# Nanobody substitutions against a cyanobacterial glyoxalase-family protein

The target was a glyoxalase/bleomycin resistance protein/dioxygenase from Cyanophyceae.

Target sequence: MWLKAIDHIQVTSTPDLETAMLFFYGQALGLAEIPKPASLSAVGAWYQLGNTQVHIATETEIHNAQSRRHIAFEVENLETFRQHLQNLKVEIIPDRQPLANCDRFYLRDPAGNRIEILELKTDIRST

Starting nanobody, numbered sequentially along the chain: DVQLQASGGGSVQAGGSLRLSCVASQNLDDFNGFGWYRQVPGSQRERVALINKDGSALAGSVEGRFTISRDNAKNSIYLQMNNLKPEDSAVYYCRALNKGSYWGQGTQVTVSS

Predicted starting complex, target first:
């Protein structure tokens, strides 16, 4: 196999939404920020999640809100995380097409990037 | 035509405190957020704190020793720096964000052991 793993993913924002994006990924999602290489701009941020990184970058224009492109994050307890997000006033977008192997809902980050949040079902035997 | 003027730097012994100030030329509510950054020679700027429009704050990598705050009445953003270490010696810059990104002039902080 040629590919080994996803090393990182990048989502984008306009400069005016950068602060909101950093608060969203660092506090609402609770990702641990890691330093960017010293050769790169201090704009945006990098976060660690397991063996994968999430990178926040800026662009002059974005069209994220109209796109179905998304990252899917797995969580240990979907309802606990839903309540955490609701306490932070993050809008929850319900799943309209349920899957047998997981429960899920969707978010839009401040720059409109679509995010799927899912919990795998543990005792699914026949689906 | 946004102007940011940073001040309050200086020399202090390790373990000491400093308060940096950044005065904006217009109402702070015109911006989506503010930040403090620092730079040592030979490196890129490092973010040490951010504050959102609603006053919530996100600290950087300084182990909770620095606190950013804002005062809308004075058009000012502050950085309270406590328990300073020699590694905190740098030029500190304030930054304001809306459709553009605006930087203040730096203020030197020097921490001696």

All structures and effects on binding described here came from computed models of the complex, and none was measured.

## CDR2 and CDR1 near target Thr19

N52D, in CDR2, was predicted to improve binding. Binder Asn52 had rested against target Thr19 and Phe23, whereas Asp52 kept only Phe23. The substitution added a negative charge with little change in size, but no new contact explained the gain. This variant became the current lead.

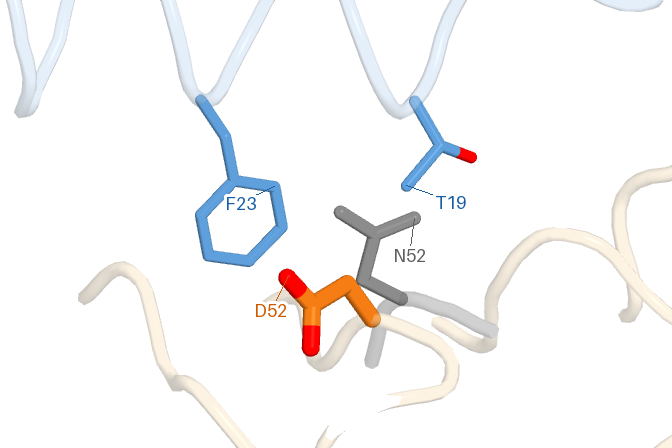
N52D beside target Thr19 and Phe23, with the old side chain in gray, the new one in orange and target residues in blue. Dashes in these pictures mark polar contacts in a single prediction; the text goes by what most predictions agree on, which may be fewer bonds.

The calculation favored N32G, in CDR1, and it was carried forward. Binder Asn32 had formed a hydrogen bond to the backbone of target Asp16, while glycine only grazed Thr19. In the binder's framework, Gln44 rearranged to reach target Pro37 and hydrogen-bond to the Leu40 backbone, and Trp103 met target Ala42. Removing the side chain may have let the whole nanobody settle more comfortably.

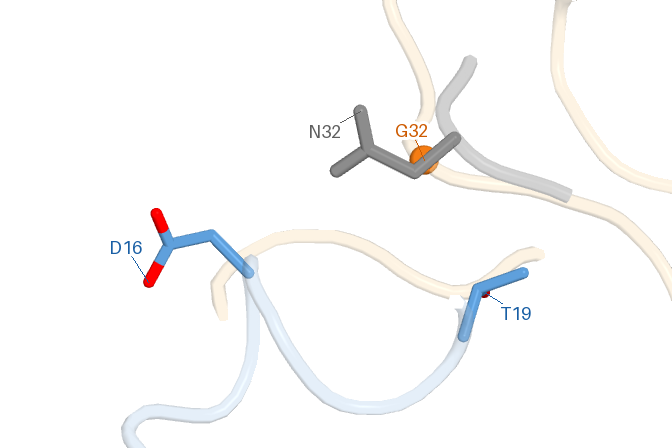
N32G with target Asp16 and Thr19.

G32T was predicted to impair binding. Threonine made only marginal contact with target Asp16 and Thr19, and the framework lost its new contacts with target Pro37 and Ala42. A branched side chain probably restricted the loop while offering little in return.

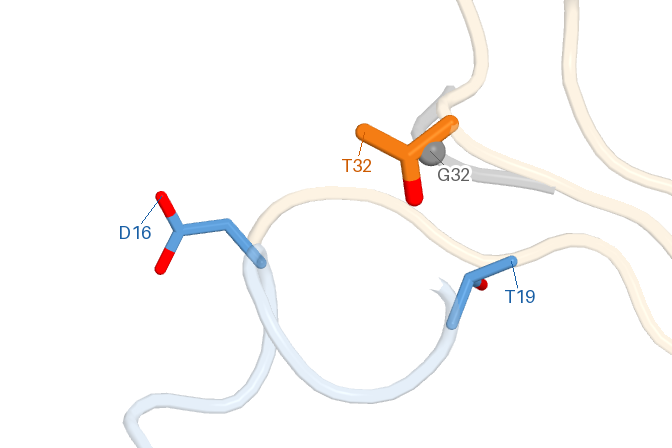
G32T near target Asp16 and Thr19.

G32R was strongly disfavored by the calculation. With a long, charged arginine replacing the glycine beside target Thr19, the complex could not be modelled reliably, so no particular contact could be blamed.

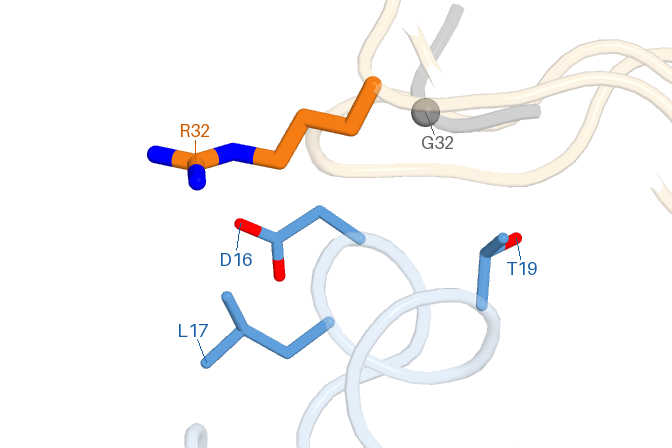
G32R alongside target Asp16, Leu17 and Thr19.

A large impairment of binding was predicted for G32D. Aspartate only brushed target Asp16 and Thr19, and binder Asn98 lost its backbone hydrogen bond with Asp16. Repulsion between the aspartates may have contributed, but neutral side chains had also fared worse than glycine, suggesting a need for space or backbone freedom. Gly32 stayed.

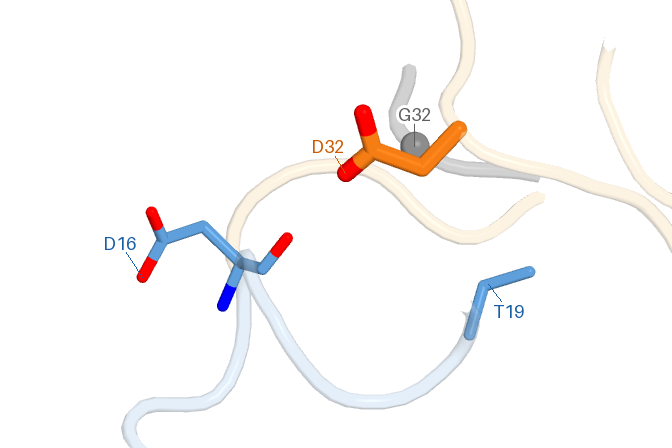
G32D with target Asp16 and Thr19.

## CDR3 and CDR2 around target Pro15, Glu18 and Phe23

K99N, in CDR3, was predicted to impair binding severely. Binder Lys99 had made just a glancing contact with target Pro15, yet the asparagine variant had no dependable binding orientation. So faint a contact did not account for the size of the effect.

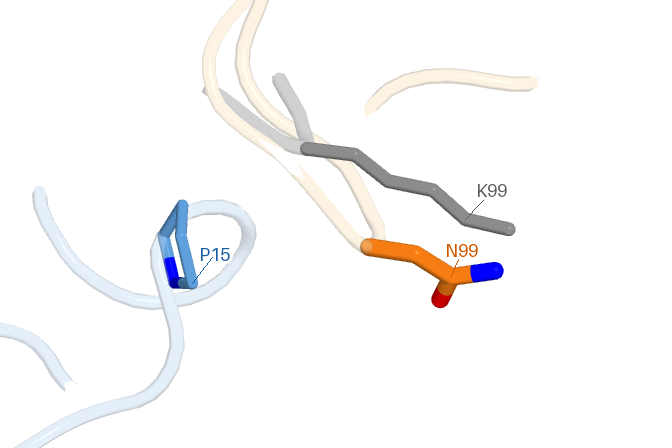
K99N next to target Pro15.

The calculation strongly disfavored D52M. Methionine lay against both target Thr19 and Phe23, where aspartate had reached only Phe23. Since asparagine had also touched both and fared worse than aspartate, broader contact was evidently not enough. A short, acidic side chain appeared to suit this CDR2 position best.

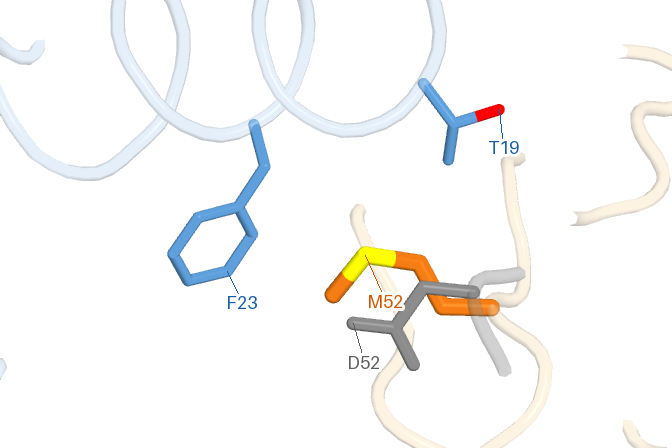
D52M beside target Thr19 and Phe23.

N98I, in CDR3, was predicted to impair binding. The backbone hydrogen bond between binder Asn98 and target Asp16 disappeared, and isoleucine merely skimmed Pro15 and Asp16. Binder Leu50 also lost target Leu22. A branched hydrocarbon seemed a poor match for this polar spot.

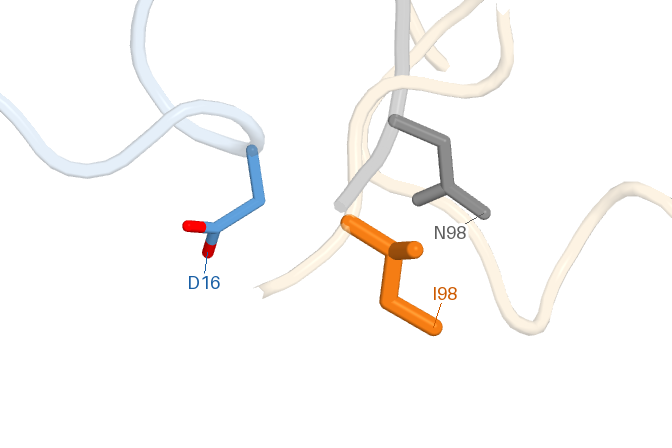
N98I near target Asp16.

K99R left predicted binding essentially unchanged and was not adopted. Arginine grazed target Pro15 as lysine had. Binder Asn98 lost its hydrogen bond with target Asp16, while binder Gln44 gained one to the backbone of target Lys36. Taken with K99N, this suggested that length or positive charge mattered at position 99, perhaps because the nearby target surface was acidic.

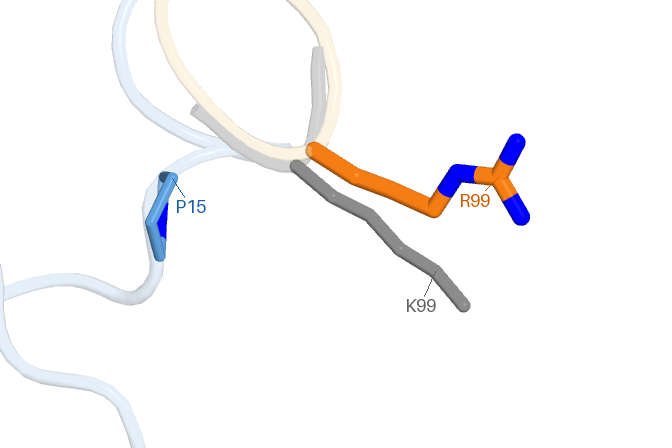
K99R next to target Pro15.

R95W, also in CDR3, was heavily disfavored by the calculation. Binder Arg95 had formed a salt bridge with target Glu18, and the tryptophan variant yielded no trustworthy model of the complex. The lost charge pairing was a likely cause, although the bulky ring could also have interfered.

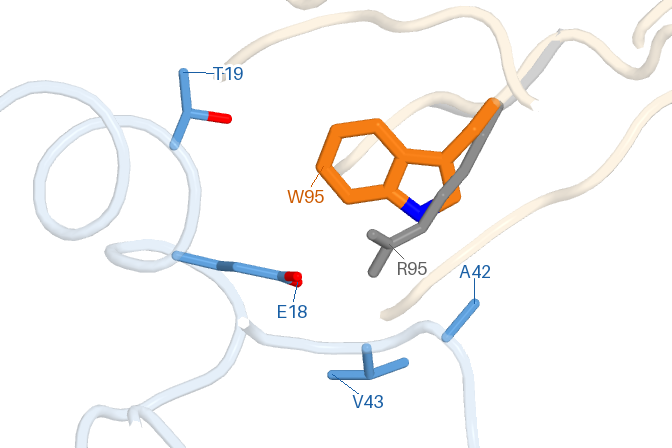
R95W, laid onto the earlier design's pose, with target Glu18, Thr19, Ala42 and Val43.

## CDR3 and CDR1 along target residues 15 to 19

N98D was predicted to improve binding and became the current lead. Binder Asn98 had offered a backbone hydrogen bond to target Asp16. Asp98 instead nestled against Asp16 and Thr19, hydrogen-bonding to the backbone of Glu18 and Thr19 and to the Thr19 side chain. Glu18 and Thr19 lay at the start of a target helix, where backbone NH groups typically lack partners. A carboxylate capping those groups would explain why an acid suited a site flanked by acidic residues.

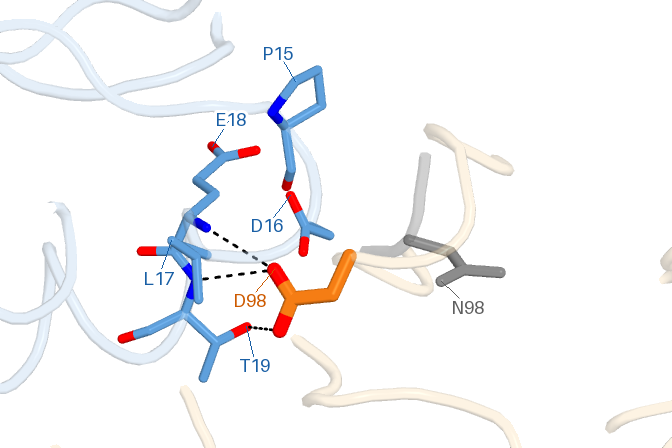
N98D with the target stretch from Pro15 to Thr19.

D98L came out strongly disfavored by the calculation. Leucine restored the backbone hydrogen bond with target Asp16 but gave up the bonds to Glu18 and Thr19, and binder Leu50 lost target Phe23. Leucine resembles aspartate in outline but has no side-chain oxygen to accept a hydrogen bond, which pointed to polar chemistry as the requirement.

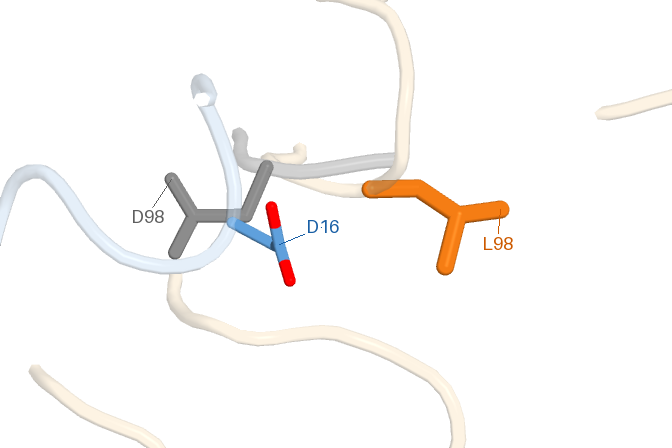
D98L near target Asp16, with the old binder laid onto the new pose.

For L97R, in CDR3, the prediction was a major impairment of binding. Binder Leu97 had leaned against target Glu18. Arginine did not pair with that acid, instead hydrogen-bonding to the Pro15 backbone and to Thr19. The nanobody shifted, and its Leu50 lost target Leu22 and Phe23. The new polar contacts apparently could not make up for the disturbed hydrophobic packing.

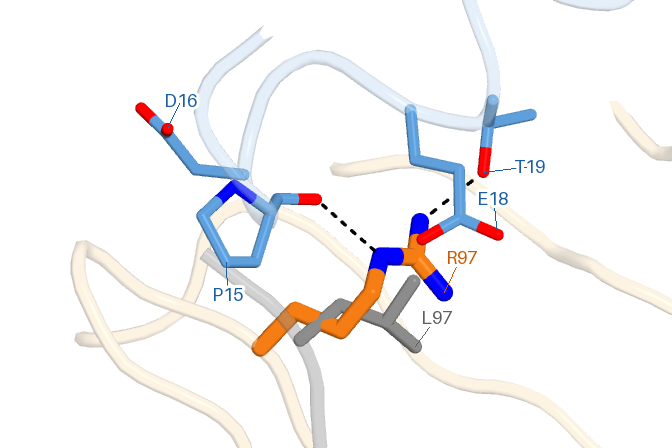
L97R with target Pro15, Asp16, Glu18 and Thr19, the old binder laid onto the new pose.

G33E, in CDR1, was predicted to impair binding sharply. Binder Gly33 had been in faint contact with target Thr19, and with glutamate there the calculation found no convincing placement for the nanobody. Crowding or the added charge could have been responsible.

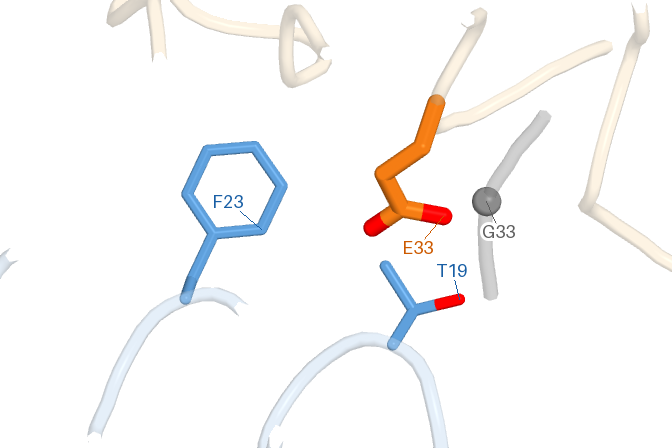
G33E near target Thr19 and Phe23.

The calculation also weighed heavily against D98E. Glutamate still touched target Asp16 but made none of aspartate's hydrogen bonds to Glu18 and Thr19. The charge was the same, so the extra methylene probably put the carboxylate out of register with the start of the helix.

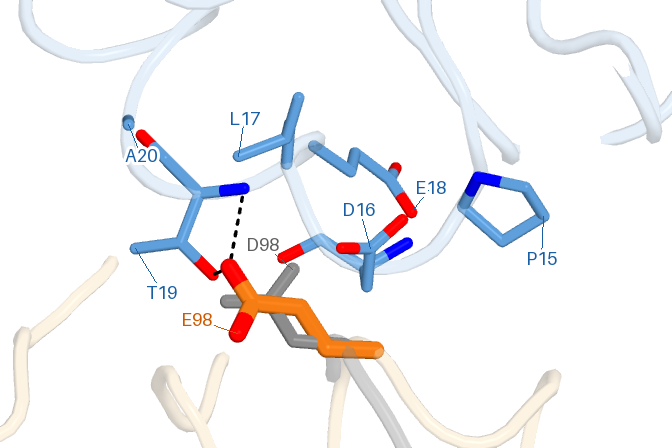
D98E with the target stretch from Pro15 to Ala20.

G32L was predicted to impair binding greatly. Replacing the glycine near target Thr19 with leucine left the binding geometry uncertain. Polar, charged and hydrophobic residues had now all fared worse than binder Gly32, supporting the inference that any side chain was a burden there.

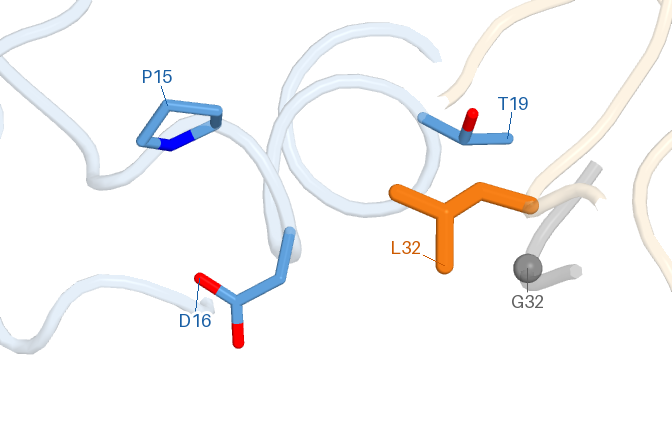
G32L alongside target Pro15, Asp16 and Thr19.

L97S was strongly disfavored by the calculation. Serine touched target Pro15 in place of Glu18, and binder Leu50 again lost target Phe23. With both a small and a large polar replacement faring poorly, leucine's nonpolar bulk seemed to help seat CDR3 against the helix. The current lead kept Leu97.

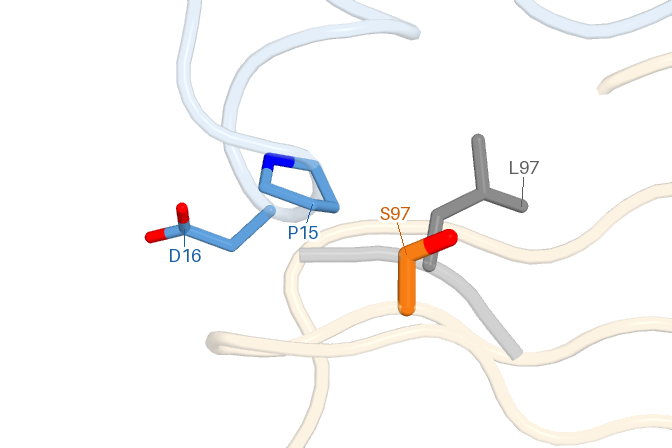
L97S near target Pro15 and Asp16, with the old binder laid onto the new pose.

## CDR2 and target Phe23

I51W was predicted to impair binding. Binder Ile51 had only skirted target Phe23, and tryptophan made similarly faint contact with Thr19 and Phe23. Binder Leu50 and Asp52 gained target Thr19 and binder Ala57 gained Phe23, while binder Leu58 lost Phe23 and Gly26. Position 51 usually points into a nanobody's core, so the large ring may have strained CDR2 without adding useful surface.

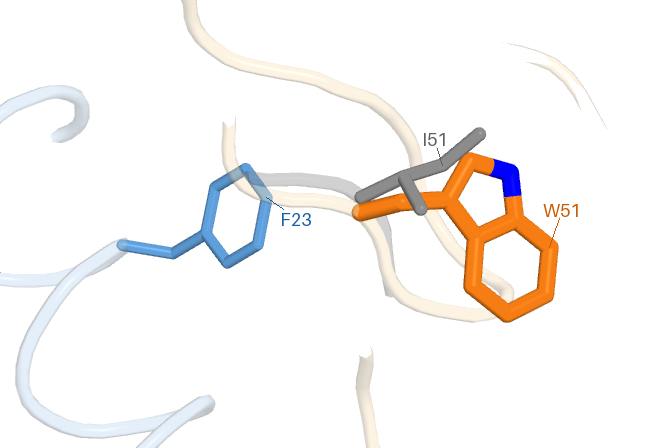
I51W near target Phe23.

G55R, in CDR2, was favored by the calculation and was kept. Binder Gly55 had made no consistent target contact, whereas arginine lay against target Phe23, where its long chain and flat, charged tip could suit an aromatic ring. Neighboring CDR2 contacts shifted much as they had with I51W, and binder Tyr37 lost target Ala42. Because that CDR2 shift accompanied opposite outcomes, the arginine itself was the likelier source of the gain.

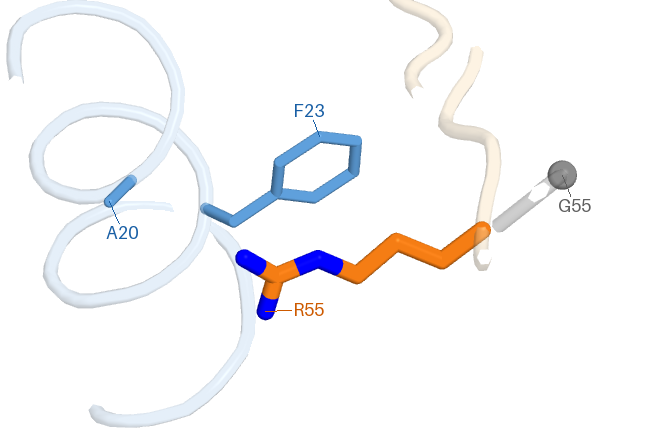
G55R with target Ala20 and Phe23.

## The complex as a whole

The best design combined N32G, N52D, G55R and N98D. It was predicted to bind far better than the starting nanobody, and its interface was modelled with confidence.

Final sequence: DVQLQASGGGSVQAGGSLRLSCVASQNLDDFGGFGWYRQVPGSQRERVALIDKDRSALAGSVEGRFTISRDNAKNSIYLQMNNLKPEDSAVYYCRALDKGSYWGQGTQVTVSS

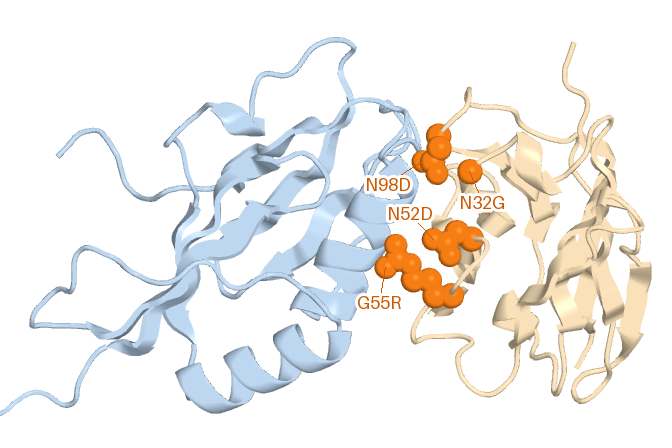
The whole final complex, with the target in pale blue, the binder in pale orange and the side chains that differ from the start as orange spheres.

## What the predictions favored against this target

The target helix bearing Glu18, Thr19, Leu22 and Phe23 was the center of the modelled interface. At its start, the predictions favored a short carboxylate, binder Asp98, hydrogen-bonded to Glu18 and Thr19. They also favored keeping binder Arg95 as a salt-bridge partner for Glu18, a nonpolar Leu97 against the same residue, and a long, basic side chain at position 99.

Farther along the helix, binder Leu50 covered target Thr19, Leu22 and Phe23, with binder Asp52, Arg55 and Ala57 also gathered around Phe23. The predictions favored a short acid at 52 and arginine over glycine at 55. In the framework, binder Arg47 paired with target Glu33, while binder Gln44 and Trp103 held the target loop containing Ala38, Leu40 and Ala42. Those framework positions, Leu50 and Ala57 were never varied, so their importance rested on the modelled contacts alone.

The predictions disfavored every side chain tried at binder position 32, glutamate at 33, tryptophan at 51 or 95, methionine at 52, polar replacements at 97, hydrophobic or longer residues at 98, and asparagine at 99. Overall, they favored a binder that left room in CDR1, covered Phe23 with CDR2, and placed an aspartate precisely at the start of the target helix.